User: Which surface of this DUF2867 domain-containing protein from Alphaproteobacteria does the nanobody cover?

Target: MPKARKVAFPVESQLHRNLDQAFYSDAFETDLVDASLTPVAIATRALASTPGWVEGLVELRDRIVSLFRLKQVGRLKLAGGARSLSEPAVGDAFSIFRVVFVDSSELVLGIDDTHLDVRMSFLKRLTDSRASYVVSSWVKTHNVLGRVYMLPVAPVHRLLVSLMMRGVRM

Starting nanobody: QLQLVESGGGLVQAGGSMRLSCAASGTVRIFRMGWHRQAPGKQRELVAKIILSYPSYDDSVKGRFTISRDNTKNTVYLQMNSLKVEDTAVYYCAALDVNKPNEDYWGQGTQVTVSS

The predicted pose of the binder on its target:
């Protein structure tokens, strides 16, 4: 059974250069059996493979988040230039996220709001002997309310990411 | 293997409404479904997509079109209201199978014609 392991925040990630701005960050790595998968494909399977009770926990987290977001604004729209479902462009909607960055090695998804910015990275690593992927989280807070919100949310988030990676057998 | 069958197209007057359906066959898990359209002389463009339960829309159709999904029938719908002549196009259903996430699957297309 593949297991997610906590690792150092990957230096090759687009998020690493701003790591010092994060109020919270983590990274989890597991083996990638199919080395031909793109970061977009990895994220697709990870998000699609969430067990039903984990979805219940995500919904509870979302309710808690909405209680602290009195004036959250933002609408998801399609970015210009997107022509297929399998190759999203920067700015495209991806579930509740928006694509911030994408290339052959990394997909970065994001949510920006008045209290905090969230980034989630799916990074593919290839070595001569194996392939793996790293799911990284990066959160920047804008105010005291954002920092207070992260106290209860951060441990729940770690659990949910770990369970998501264990549920995907890539 | 995944097959997509569109239905519901045809002729409608401007200001009218039409509902397109796309049924996916096979024993597959579909992560994303979407509708593209191609007007005469234009490039195919993504009009609406739904990822899990989260829809998104091109600005030209936002507020007029609604994409929805019935997982029990493995079917996605596009409800088109307040149709305009510029909505005239061949509409294509597309889907992404979780098990083959690098590939898009396409339907045959259905013609939608909006007359003034």
């Amino acid at each position: 059974m593949p297991k997610a392991r906590k690792v150092a925040f990957p230096v090759e990630s687009q998020l690493h250069r701003n790591l010092d701005q994060a109020f919270y960050s983590d990274a989890f790595e597991t083996d990638l059996v199919d080395a031909s998968l793109t970061p977009v494909a990895i994220a697709t399977r990870a998000l699609a493979s969430t067990p039903g009770w984990v979805e219940g926990l995500v919904e509870l987290r979302d309710r808690i988040v909405s209680l602290f977001r009195l004036k959250q604004v933002g609408r998801l729209k399609l970015a210009g230039g997107a022509r297929s479902l399998s190759e999203p462009a920067v700015g495209d909607a991806f579930s509740i996220f928006r694509v911030v960055f994408v290339d052959s090695s990394e997909l970065v998804l994001g949510i920006d709001d008045t209290h905090l910015d969230v980034r989630m990275s799916f990074l593919k690593r290839l070595t001569d002997s194996r392939a793996s992927y790293v799911v990284s989280s990066w959160v920047k807070t804008h105010n005291v309310l954002g920092r207070v919100y992260m106290l209860p949310v951060a441990p729940v988030h770690r659990l949910l990411v770990s369970l998501m990676m264990r549920g995907v057998r890539m | 293997q995944l097959q997509l069958v569109e239905s519901g197209g045809g002729l409608v007057q401007a200001g009218g409404s039409m509902r397109l359906s796309c049924a996916a066959s096979g024993t597959v898990r579909i992560f994303r479904m979407g509708w593209h359209r191609q007007a005469p002389g234009k490039q195919r463009e993504l009009v609406a997509k739904i990822i899990l339960s989260y829809p998104s829309y091109d600005d030209s159709v936002k507020g007029r079109f609604t994409i929805s999904r019935d997982n029990t029938k493995n079917t996605v719908y596009l409800q088109m209201n307040s149709l305009k002549v510029e909505d005239t196009a061949v509409y294509y259903c597309a889907a992404l199978d979780v098990n083959k996430p690098n590939e898009d699957y396409w339907g045959q297309g259905t013609q939608v014609t909006v007359s003034s």

Reply: It covers a helical stretch around target T44 to A48, a short strand carrying A93 and F94, and loops that include L78 and S84 to S86. Every structure and binding outcome here is computed, and none is measured. Numbering runs sequentially along each chain, with no antibody scheme. Each step is compared with the parent, the best design so far.

User: Can I order L52R without worrying about losing binding?

Reply: Going by the prediction, yes: binding should improve. In CDR2, leucine only grazes target S95. Arginine forms a salt bridge with target E55 and hydrogen bonds to the backbone of L47 and T50, suggesting that a polar residue suits this spot better. This becomes the parent.

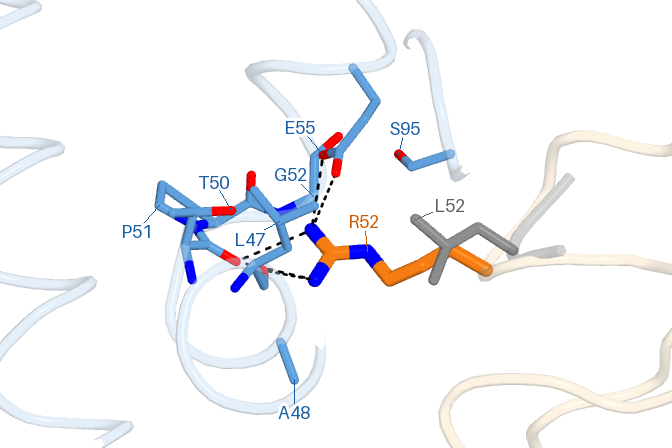
L52R, with the old side chain gray, the new one orange, and target residues including L47, T50 and E55 blue. Each close-up shows one of several predicted models, with close polar atoms joined by dashes; a bond that most other predictions lack is treated as absent in the text.

User: I wonder how R32V, N99D and K100E together affect recognition of the target.

Reply: Predicted recognition improves greatly, and all three carry forward. In CDR1, valine gives up arginine's hydrogen bonds to target T44 and L85 but still rests against L85. In CDR3, residue 99 keeps its backbone hydrogen bond to target R45, and residue 100 makes no lasting contact either way. A small nonpolar neighbour may suit L85, or the more negative charge may help; the mutations cannot be separated.

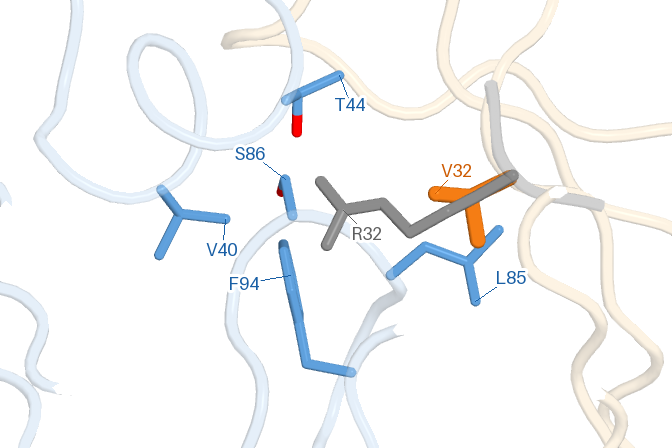
R32V beside target T44, L85 and F94.

User: How does S56Q look for binding?

Reply: Poor; modelled binding deteriorates, so the parent stays. The CDR2 serine lies against target L76, K77 and L78. Glutamine touches L78 and A93 instead, and binder Y57 loses its backbone hydrogen bonds with both L76 and L78. The longer side chain may push the two backbones apart.

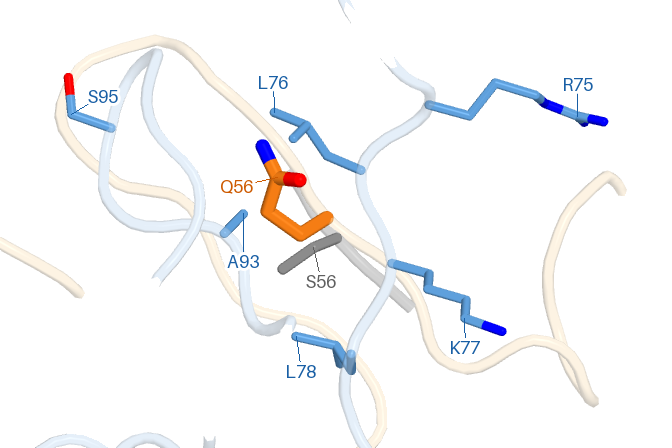
S56Q with target L76, K77, L78 and A93.

User: Is V98E predicted to strengthen or weaken binding?

Reply: It is predicted to weaken it sharply, and is dropped. In the parent, V98 sits against target R45 and A48, with its backbone hydrogen bonded to R45. The variant has no reliable placement, so its contacts are unknown. Burying a charge against A48 may be costly, even with an arginine nearby.

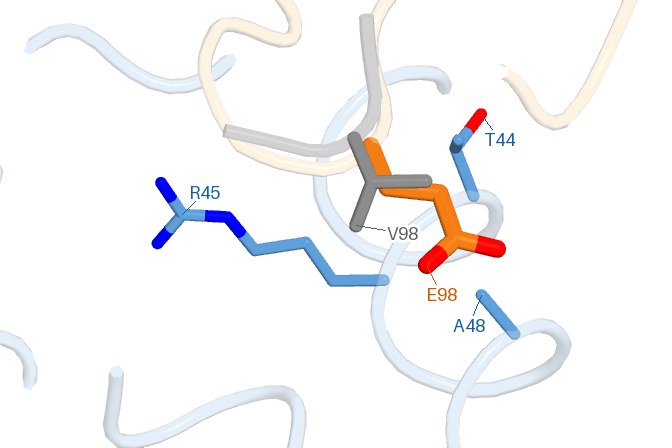
V98E laid onto the parent's pose, near target T44, R45 and A48.

User: What are L96I, E100R and N102D likely to do to binding?

Reply: Likely almost nothing, so the parent is kept. Isoleucine covers target L85 and S86 as leucine does, and residue 100 still has no steady partner. Aspartate loses N102's hydrogen bonds to target S36 and T38, which suggests that they are dispensable or that the other mutations compensate.

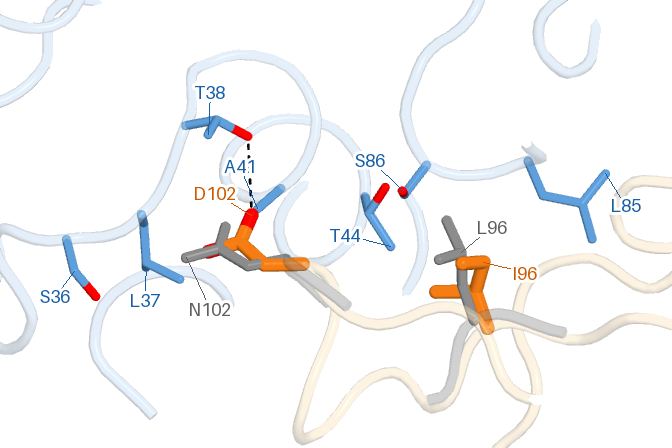
N102D and L96I with target S36, T38, L85 and S86.

User: Can I order A95I, V98W and N102V without risking binding?

Reply: No, predicted binding drops steeply, and none is kept. The parent's A95 skims target L85, V98 meets R45 and A48, and N102 hydrogen bonds to S36 and T38. The variant cannot be placed with confidence. Tryptophan may be too bulky against the helix, though any of the three could contribute.

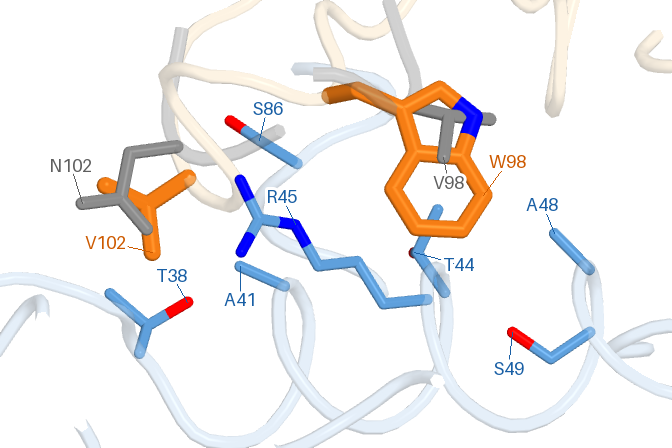
V98W and N102V laid onto the parent's pose, near target T38, R45 and A48.

User: Help me understand the effect of Y54H with A94L on recognition.

Reply: Recognition is expected to suffer, so the parent stands. Histidine keeps tyrosine's contacts with target S95 and I96 but loses E55. Binder residue 94 still touches target L85, while framework H36 no longer does, and CDR2 loses its hold on target L76. Crowding by the larger leucine is plausible, but neither mutation is tested alone.

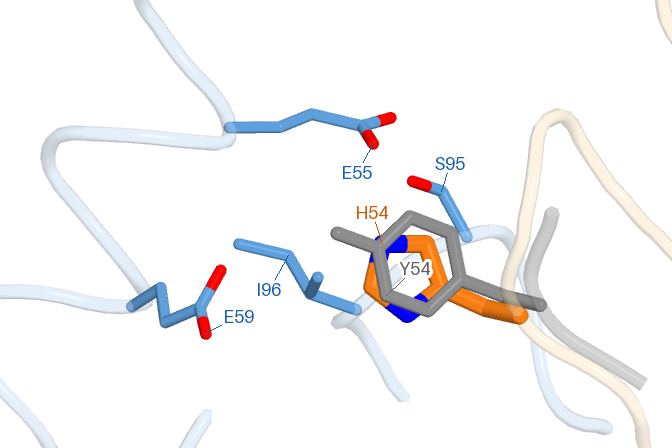
Y54H beside target E55, S95 and I96.

User: How do L96V and D97T look?

Reply: Promising: computed binding improves, and this is the new parent. Valine keeps leucine's contacts with target L85 and S86. Threonine brushes target T44, where aspartate has no steady contact, and binder F31 gains contact with target F94. These small shifts do not clearly explain the gain.

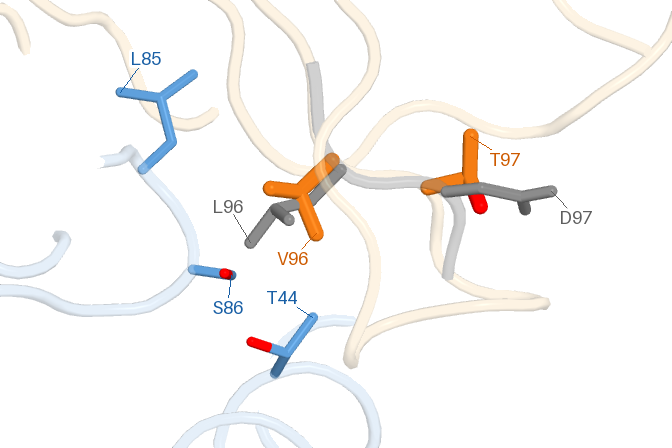
L96V and D97T with target T44, L85 and S86.

User: Does R52H strengthen or weaken binding?

Reply: Neither; predicted binding stays about the same, and R52 remains. Histidine only grazes target L47, E55 and S95, giving up the salt bridge and the hydrogen bonds to the backbone. Those bonds therefore seem inessential, and the earlier gain may owe something to simply removing leucine.

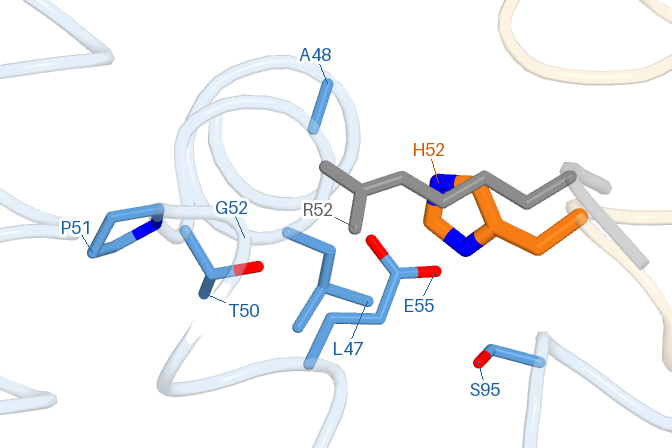
R52H near target L47, T50, E55 and S95.

User: What are M33V, A95Y and N102S likely to do?

Reply: Diminish binding, according to the prediction, so they are left out. Binder residues 33 and 95 make only glancing contact with target L85, before and after. Residue 102 trades its contacts with target S36, L37 and T38 for a backbone hydrogen bond to S86, and binder P101 loses L37. Since the step containing N102D is tolerated, losing asparagine's contacts may not be the whole explanation.

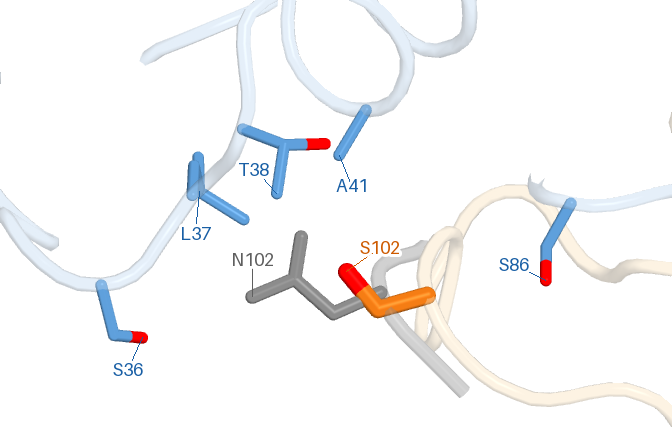
N102S with target S36, L37, T38 and S86.

User: Can I order F31Q with Y54K and expect to keep binding?

Reply: No, modelled binding falls heavily, and the parent is retained. F31 nestles among target T44, L47, A48 and F94, while Y54 lies against E55, S95 and I96. No trustworthy pose emerges for the variant. Glutamine probably suits that largely nonpolar patch poorly, but both aromatic rings go at once, so the cause is uncertain.

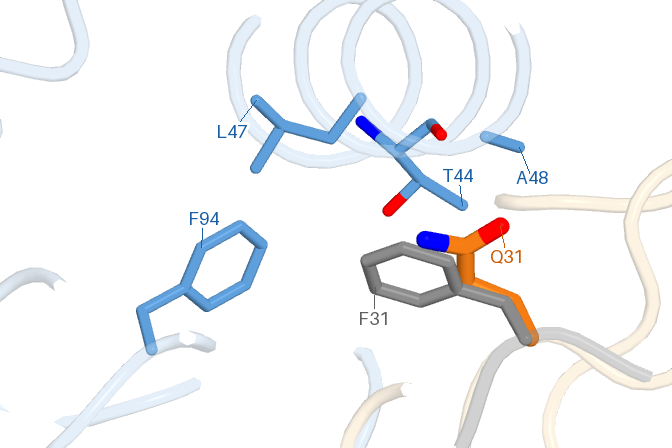
F31Q laid onto the parent's pose, among target T44, L47, A48 and F94.

User: I wonder what R52S and Y54D do to recognition.

Reply: Predicted recognition looks essentially the same, so the parent stays. Serine keeps none of arginine's contacts. Aspartate loses tyrosine's contacts with target E55 and I96 but still touches S95, now with a hydrogen bond. This edge of the interface apparently accepts small polar residues.

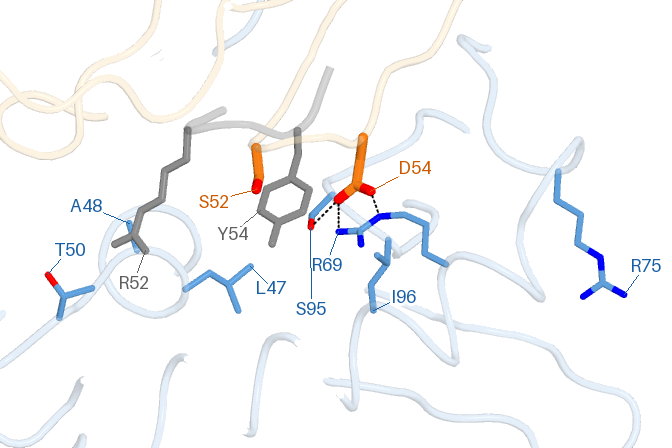
Y54D and R52S with target L47, T50, S95 and I96.

User: How does the combination of R52L, S56K and V96K look?

Reply: Very poor; computed binding deteriorates severely, and it is set aside. With no dependable pose, only the old contacts offer clues. Leucine undoes the first step near target E55, one lysine replaces the small serine against L76 and L78, and the other brings a charge to L85 and S86. Each could plausibly hurt.

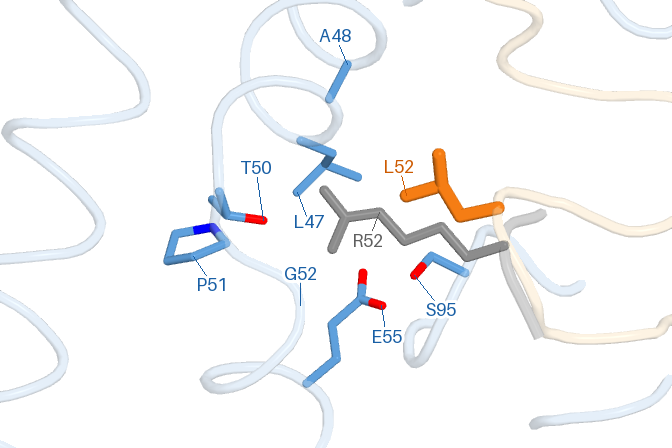
R52L laid onto the parent's pose, near target L47, T50 and E55.

User: Is D104Y predicted to strengthen or weaken binding?

Reply: It is predicted to weaken it greatly, so D104 stays. This CDR3 aspartate hydrogen bonds to the side chains of target S84 and S86 and to the backbone of L85 and S86. Tyrosine keeps the bonds to the backbone but loses those to the serine hydroxyls. Elsewhere, binder F31 loses target L47 and A48, and binder L46 shifts from L78 toward R83. The compact carboxylate seems to fit this loop, whereas a large ring may displace the binder.

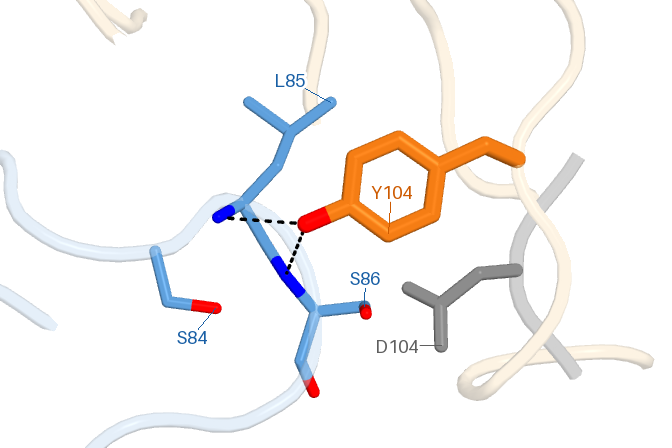
D104Y beside target S84, L85 and S86.

User: What are S56W, N102F and D104W likely to do to binding?

Reply: They are expected to diminish it drastically, and none carries forward. Large rings replace small polar residues at three target loops: S56 faces L76 and L78, N102 faces S36 to T38, and D104 faces S84 to S86. The variant has no convincing pose, but crowding would fit the other results at 56 and 104.

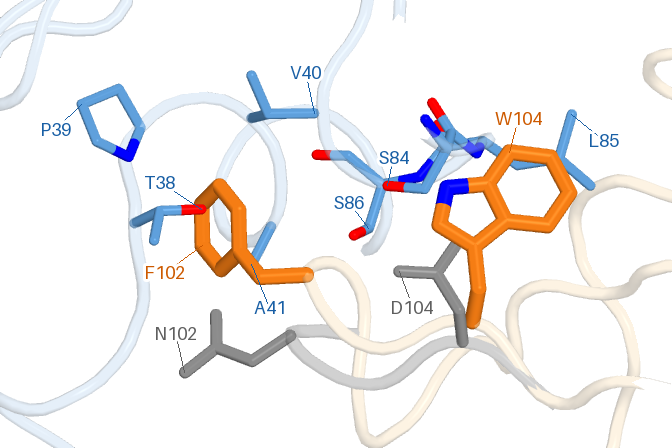
N102F and D104W laid onto the parent's pose, near target T38, S84, L85 and S86.

User: Which design comes out best overall?

Reply: The one carrying R32V, L52R, L96V, D97T, N99D and K100E. It is predicted to bind far better than the start, with a confidently modelled interface.

Final nanobody: QLQLVESGGGLVQAGGSMRLSCAASGTVRIFVMGWHRQAPGKQRELVAKIIRSYPSYDDSVKGRFTISRDNTKNTVYLQMNSLKVEDTAVYYCAAVTVDEPNEDYWGQGTQVTVSS

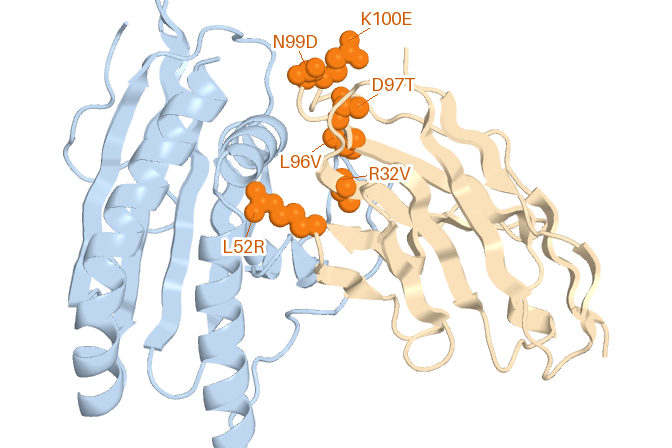
The whole final complex, with the target pale blue, the binder pale orange, and side chains that differ from the start as orange spheres.

User: What does this target want from a binder?

Reply: The predictions favor modest nonpolar side chains around target L85, supplied by binder V32, L46, A94 and V96, with aspartate at 104 bonding to the flanking serines. Against the helix at target A48, they favor nonpolar contact from binder F31 and V98. They also favor a small residue at 56, where neighbouring Y57 pairs its backbone with target L76 and L78. Single mutations support keeping S56, V98 and D104; the rest is inferred from contacts and combined steps.

Binder position 52 is more forgiving: arginine does better than leucine, but histidine does about as well as arginine, as does serine paired with aspartate at 54. The changes to avoid are a longer side chain at 56, glutamate at 98 and a bulky ring at 104. Less certainly, the predictions also argue against a polar residue at 31, lysine at 96, and added bulk at 94, 95 or 98.